User: A histidine near the C-terminus marks one edge of the site on this target, a bacterial ryanodine receptor Ryr domain-containing protein. How does the 90-residue minibinder sit against it?

Target: MPETYTPQPLDTSAVQLPQSLQDLLEKLAENTHEVWAAQRITDGWIFGPQRDDTKKHHPCLVPYDQLPESEKEYDRKTAGESLKAVIAMGYQIVHSQEASHS

Starting binder: SNEQEKVRRQVISLIKEAISALQKGADDETVKKFMYKFFSLYEKASEAGAAKTASIAVLIFNAIILLREGWVSRETVIALLKKGLKALQQ

Modelled complex:
Amino acid sequence: MPETYTPQPLDTSAVQLPQSLQDLLEKLAENTHEVWAAQRITDGWIFGPQRDDTKKHHPCLVPYDQLPESEKEYDRKTAGESLKAVIAMGYQIVHSQEASHS
Amino acid sequence: SNEQEKVRRQVISLIKEAISALQKGADDETVKKFMYKFFSLYEKASEAGAAKTASIAVLIFNAIILLREGWVSRETVIALLKKGLKALQQ
Repeated sequence: MPETYTPQPLDTSAVQLPQSLQDLLEKLAENTHEVWAAQRITDGWIFGPQRDDTKKHHPCLVPYDQLPESEKEYDRKTAGESLKAVIAMGYQIVHSQEASHS
Repeated sequence: SNEQEKVRRQVISLIKEAISALQKGADDETVKKFMYKFFSLYEKASEAGAAKTASIAVLIFNAIILLREGWVSRETVIALLKKGLKALQQ
């Protein structure tokens, strides 16, 4: 009988995102930030240069393009792993309408 | 933990609701509400240390954004939801 369980998570390391999905990746990262920010504002948080949970101040309550690069990279990594997982499971990510209006 | 089990059950329940709603042709407003709910449960699962639950919730959250923006079909999102449900129920 086996003595050790070795987890085998889905390997996304070979998945390469084409340039059109790279632009989508950035939009997903921005949207993730915007959803997070909207929920914090609903909960009474406001911008503050230092995080203060008692006063509900957060330095990342700024537009995505004003985030430190390290924060953008974190959001990109999360979105990227989701995109790669979809692709690795055999589904296609293709825009249904290129001339879409909004 | 009890918090991990609680949030796991919450994600399971939400997945079942989302599958049903998408199969019945839910409009964009309903789909948007699911988007916010999965994000909320992703944060709760992360805070509880429920890594598997958190990963599934955020995957579904991003899949819903892809659906809303026209990058994947409803059928694709339903399939992802069913895979997530199976993974959480063992």

Advisor: The binder's loop between helices 3 and 4 lies beside that histidine, target His95. Binder helices 2 and 3 rest on the target's helices, while helix 4 covers target Met89 and Tyr91. All structures here are computed, and every verdict on binding comes from a predicted score, not a measurement.

User: What does V72F do in that binder loop?

Advisor: It is predicted to be damaging. Binder Val72 rests against target Ile93, and with phenylalanine no reliable pose emerges. The ring may be too bulky or rigid here.

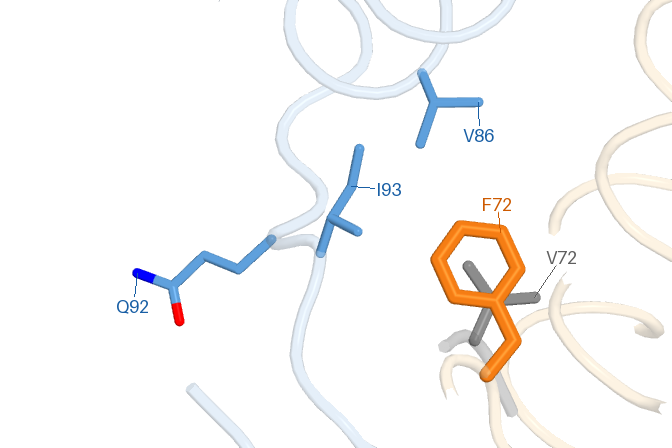
V72F is shown with target Val86, Gln92 and Ile93, with the old side chain gray, the new one orange and target residues blue. Here and below, any dashes link polar atoms that lie close in one sampled model; the text goes by what most predictions agree on, which may be fewer bonds.

User: And its neighbor, W71Y?

Advisor: The predicted effect is negative. Binder Trp71 touches target Leu21, Leu24, Ile93, Val94 and His95, and shares a backbone hydrogen bond with Val94. The variant's placement is uncertain, but tyrosine probably covers less of this largely nonpolar patch.

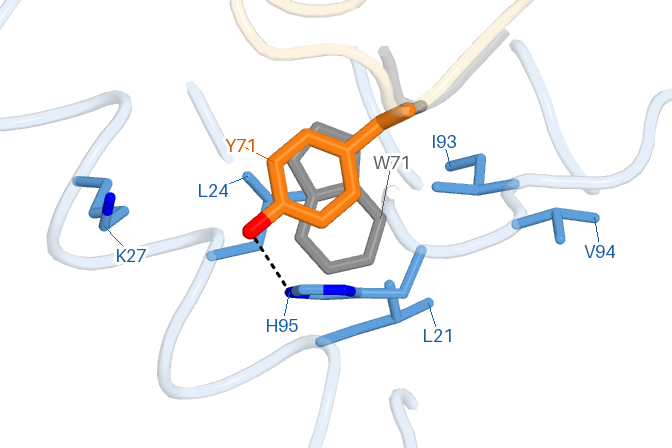
W71Y is shown with target Leu21, Leu24, Ile93, Val94 and His95.

User: What about L59I in helix 3?

Advisor: It is expected to reduce affinity sharply. Binder Leu59 lies against target Ser82, whereas the variant cannot be placed confidently. Isoleucine branches closer to the backbone, which may suit this helical position poorly.

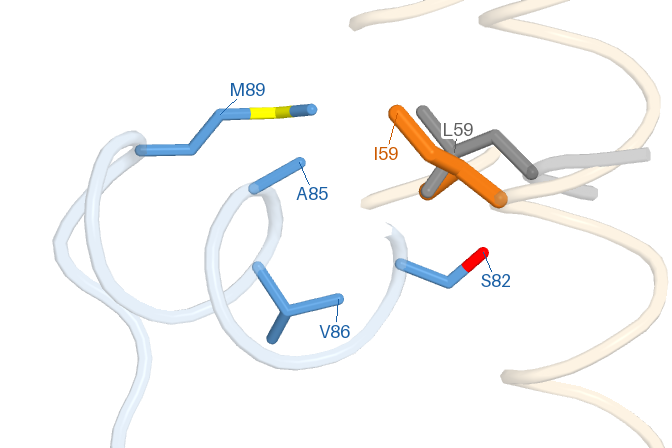
L59I is shown with target Ser82, Ala85, Val86 and Met89.

User: How does F61A fare on the same helix?

Advisor: It is far inferior by the score. Binder Phe61 leans on target Thr32 and Val35, which alanine is probably too short to reach. No dependable pose results.

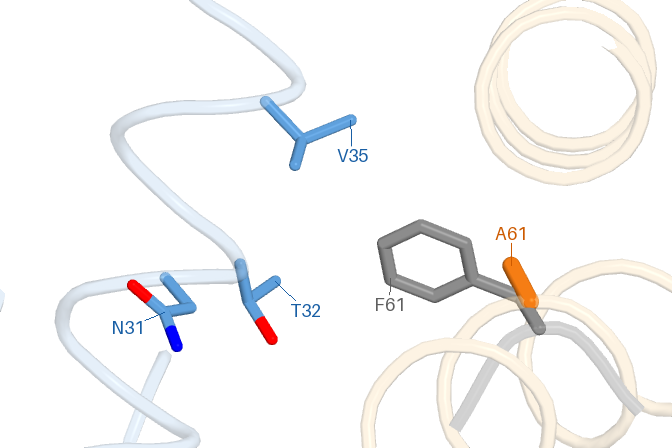
F61A is shown with target Asn31, Thr32 and Val35.

User: What if a round combines L59N and E69H in helix 3?

Advisor: The pair is predicted to be very damaging. Binder Leu59 meets target Ser82 and binder Glu69 has a backbone hydrogen bond to target His95, but the variant's contacts are unresolved. Neither mutation can be blamed separately.

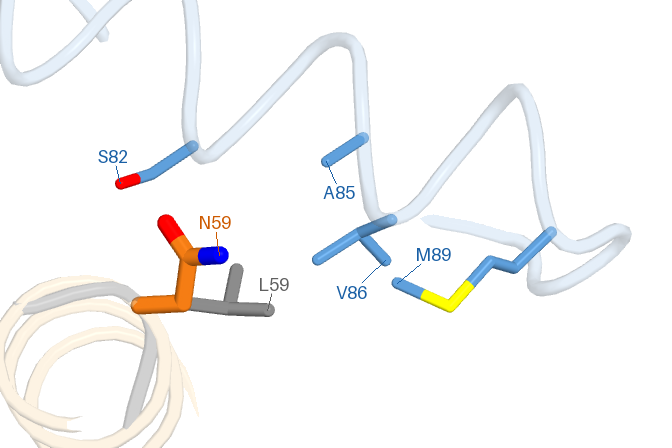
L59N, laid onto the earlier design's pose, is shown with target Ser82, Ala85, Val86 and Met89.

User: And F39A in helix 2?

Advisor: This variant is predicted to bind more weakly. Binder Phe39 nestles against target Val35, Trp36 and Gln39. Alanine yields no trustworthy pose, plausibly because removing the ring leaves a gap.

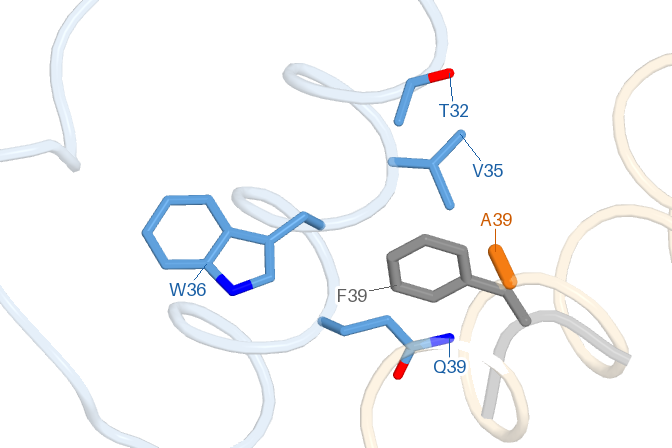
F39A is shown with target Thr32, Val35, Trp36 and Gln39.

User: What happens with G70N and W71R in the loop?

Advisor: The predicted effect is strongly negative, so the start remains the running best. Binder Gly70 hydrogen-bonds through its backbone to target Ser96, beside the patch under binder Trp71. The variant has no settled pose. Asparagine may strain the turn, or arginine may bring charge onto nonpolar surface, or both.

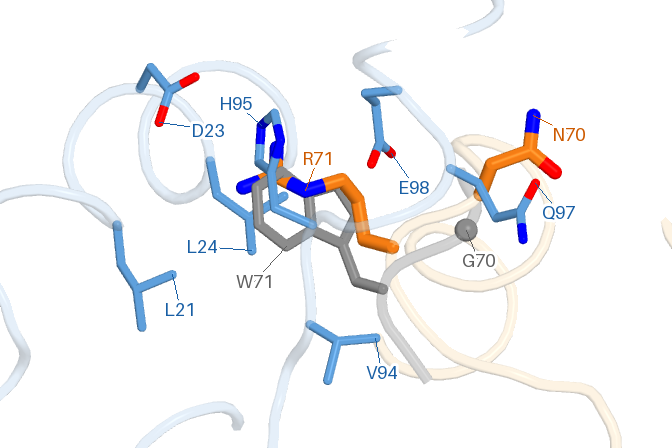
G70N and W71R are shown with target Leu21, Asp23, Leu24, Val94 and His95.

User: What does V72L do?

Advisor: It is predicted to bind much more tightly and becomes the running best. Binder Leu72 touches target Ile93 just as valine does, so the contacts alone do not explain the gain. Leucine may fill the space better without phenylalanine's rigid bulk.

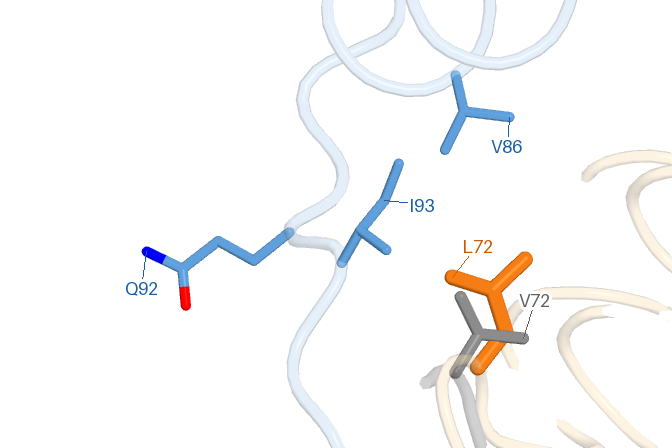
V72L is shown with target Val86, Gln92 and Ile93.

User: With V72L in place, what about E69W at the end of helix 3?

Advisor: It is expected to enhance affinity greatly and is carried forward. Binder Trp69 keeps the backbone hydrogen bond to target His95 and adds packing against target Leu24, Lys27, Leu28 and Asn31. The surface buried by the broad ring likely outweighs binder Ile65 losing touch with target Asn31.

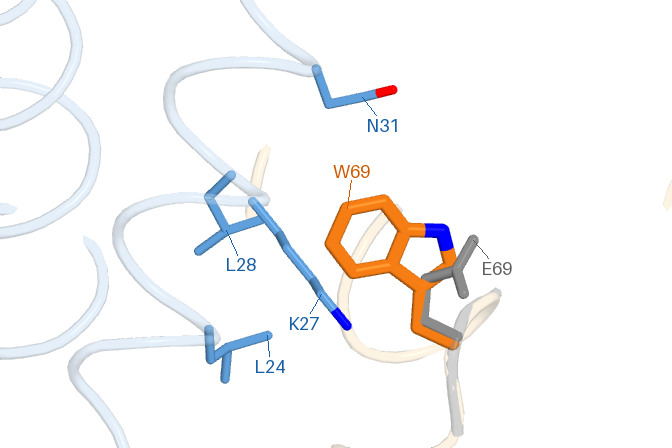
E69W is shown with target Leu24, Lys27, Leu28 and Asn31.

User: How does W69L compare?

Advisor: It is far inferior to the running best by the score. The backbone bond survives and binder Ile65 regains target Asn31, but the ring's packing disappears, and binder Leu59 loses a contact with target Ala85. Being hydrophobic is apparently insufficient without tryptophan's reach.

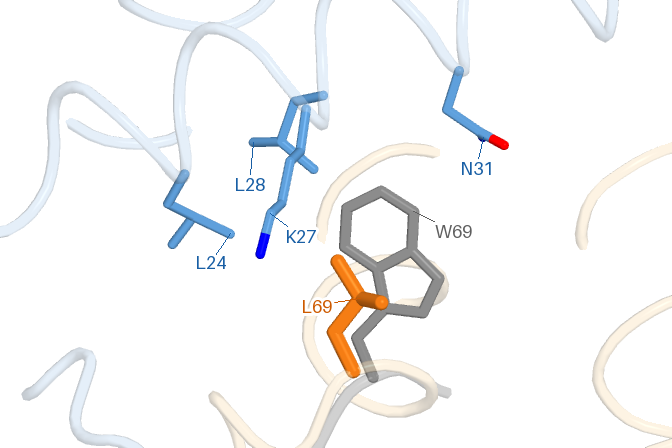
W69L is shown with target Leu24, Lys27, Leu28 and Asn31.

User: What does F61A do on this running best?

Advisor: Again it is predicted to be damaging. Alanine gives up target Thr32 and Val35, and binder Leu66 loses target Leu28. Binder Phe39, Glu43 and Asn62 pick up target Thr32, Trp36 and Leu28 respectively, apparently without compensating. The penalty is milder than before, perhaps because the retained mutations steady the complex.

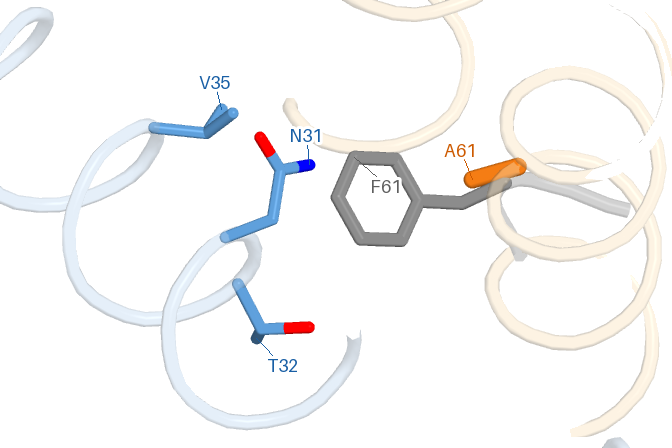
F61A is shown with target Asn31, Thr32 and Val35.

User: What about Y36W with E43R, both in helix 2?

Advisor: The pair is predicted to be advantageous, and both join the running best. At binder position 36, the new ring trades target Val35 for Ala38, keeping its packing and backbone bond with target Gln39. Binder Arg43 replaces glutamate's salt bridge to target Arg40 with one to target Asp43, and also touches and hydrogen-bonds to target Gln39, though it sits near Arg40's like charge. Target Thr32 passes from binder Phe61 to Phe39. Either mutation, or both, could supply the gain.

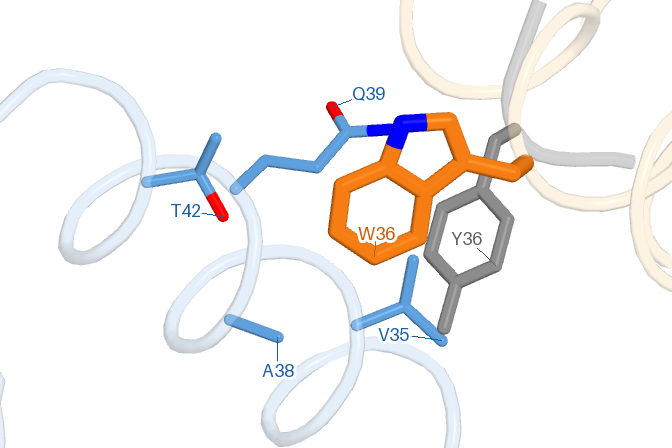
Y36W is shown with target Val35, Ala38, Gln39 and Thr42.

User: And W36Q together with N62F in helix 3?

Advisor: That variant is predicted to bind far more weakly. Binder Gln36 retains only the backbone bond. Binder Phe62 touches target Leu28, Thr78, Ala79 and Ser82 but forfeits asparagine's hydrogen bond to Ser82. Binder Met35 also loses target Val35, and binder Arg43 loses target Gln39. The added packing seems not to repay these losses, though each mutation's share is unknown.

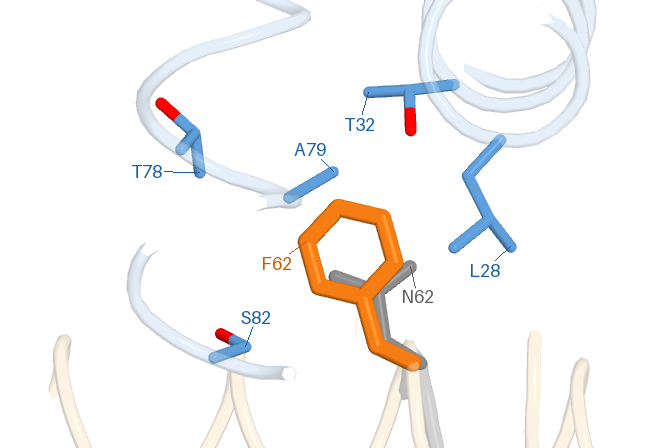
N62F is shown with target Leu28, Thr32, Thr78, Ala79 and Ser82.

User: Back in the loop, what does W71E do?

Advisor: The predicted effect is strongly negative. Binder Glu71 touches and hydrogen-bonds to target His95 but abandons the nonpolar patch and the backbone bond to target Val94. The backbone bonds from binder Trp69 and Gly70 go too, suggesting that the ring at 71 positions the whole loop.

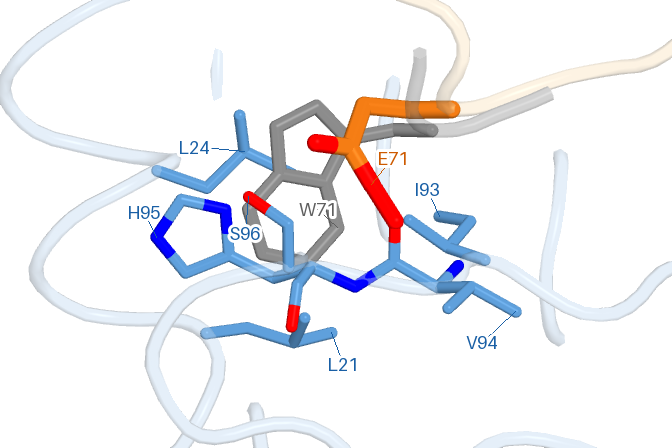
W71E is shown with target Leu21, Leu24, Ile93, Val94, His95 and Ser96.

User: And the opposite charge, W71K?

Advisor: It too is expected to reduce affinity greatly, and no credible pose remains. Since both charges fare poorly, the likely problem is losing tryptophan's broad nonpolar face.

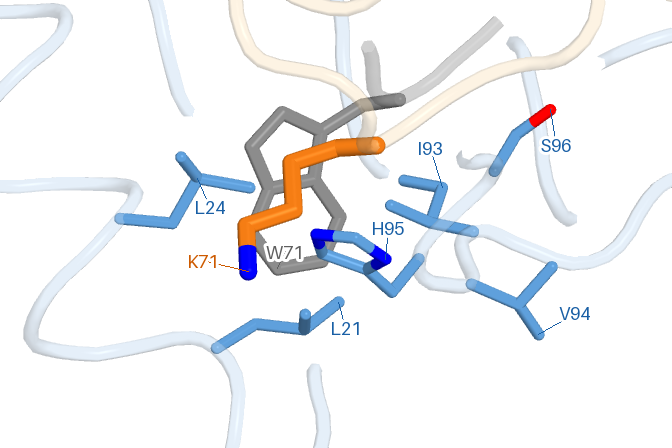
W71K is shown with target Leu21, Leu24, Ile93, Val94, His95 and Ser96.

User: How does a round with Y42F and R43P in helix 2 go?

Advisor: It is predicted to be severely damaging. Binder Tyr42 only grazes target Tyr74 and Thr78, while binder Arg43 engages target Gln39 and Asp43. Neither replacement holds a lasting contact, and binder Trp36 loses target Ala38 and its backbone bond to Gln39. Proline may distort the helix, although its effect is not isolated.

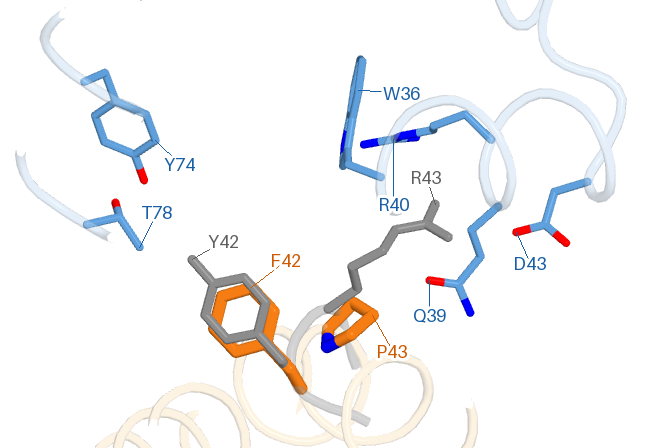
Y42F and R43P are shown with target Trp36, Gln39, Arg40, Asp43, Tyr74 and Thr78.

User: What about G25Q with W36D?

Advisor: The combination is inferior by the score. Binder position 25, in a loop, makes no stable target contact either way. Binder Asp36 keeps the backbone bond but loses the packing against target Ala38 and Gln39, and binder Met35 and Arg43 shed packing too. The missing ring is the likelier cause, though replacing glycine could affect the fold.

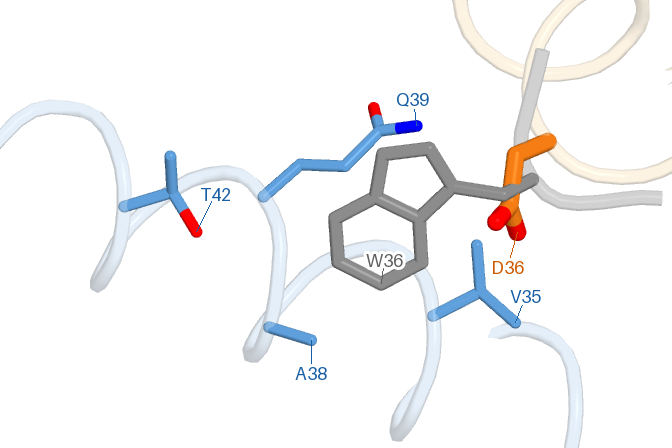
W36D is shown with target Val35, Ala38, Gln39 and Thr42.

User: And F39Y with F61Y?

Advisor: This variant is predicted to bind more weakly. Binder Tyr39 loses target Thr32, while binder Tyr61 leaves target Val35 to touch and hydrogen-bond to Thr32. Target Gln39 gains a hydrogen bond from binder Ser40 but loses those from binder Trp36 and Arg43. One or both hydroxyls may disturb a snug fit.

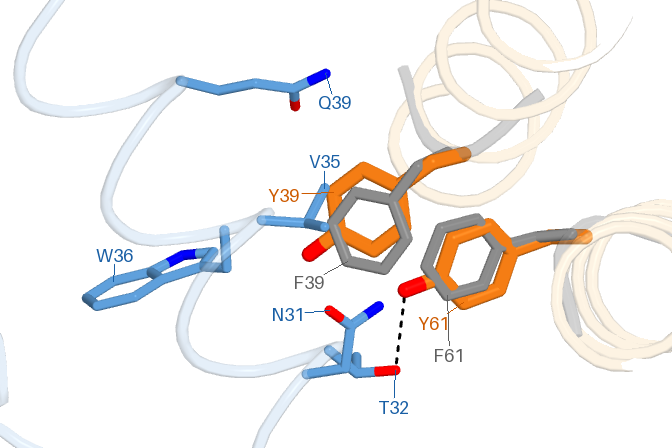
F39Y and F61Y are shown with target Asn31, Thr32, Val35, Trp36 and Gln39.

User: Which design is best overall?

Advisor: The one carrying Y36W, E43R, E69W and V72L. It is predicted to bind far more tightly than the start, and its interface is modelled with confidence.

Its sequence: SNEQEKVRRQVISLIKEAISALQKGADDETVKKFMWKFFSLYRKASEAGAAKTASIAVLIFNAIILLRWGWLSRETVIALLKKGLKALQQ

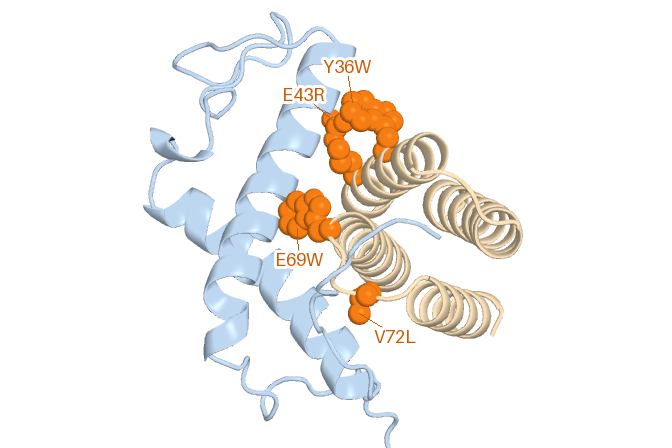
The whole final complex is shown with the target pale blue, the binder pale orange and the side chains that differ from the start as orange spheres.

User: What does this target want from a binder?

Advisor: The predictions favor tryptophans at binder positions 69 and 71, covering the surface around target Leu21, Leu24 and Leu28, with backbone hydrogen bonds from binder residues 69 to 71 to the target's loop. At binder position 72 they prefer leucine to valine or phenylalanine.

Along the binder's helices, they favor Phe39 and Phe61 around target Val35, and Leu59 against target Ser82 and Ala85. Binder Trp36 and Arg43, near target Gln39 and Asp43, are supported only by combined mutations, as are binder Gly70 and the hydrogen-bonding Asn62. Helix 4 covers target Met89 and Tyr91, but its preferences are untested.

In the binder, the predictions argue against charge or a smaller ring at 71, leucine at 69, isoleucine at 59 and alanine at 39 or 61. Less directly, they discourage proline in helix 2, small polar residues at 36, and tyrosines at both 39 and 61.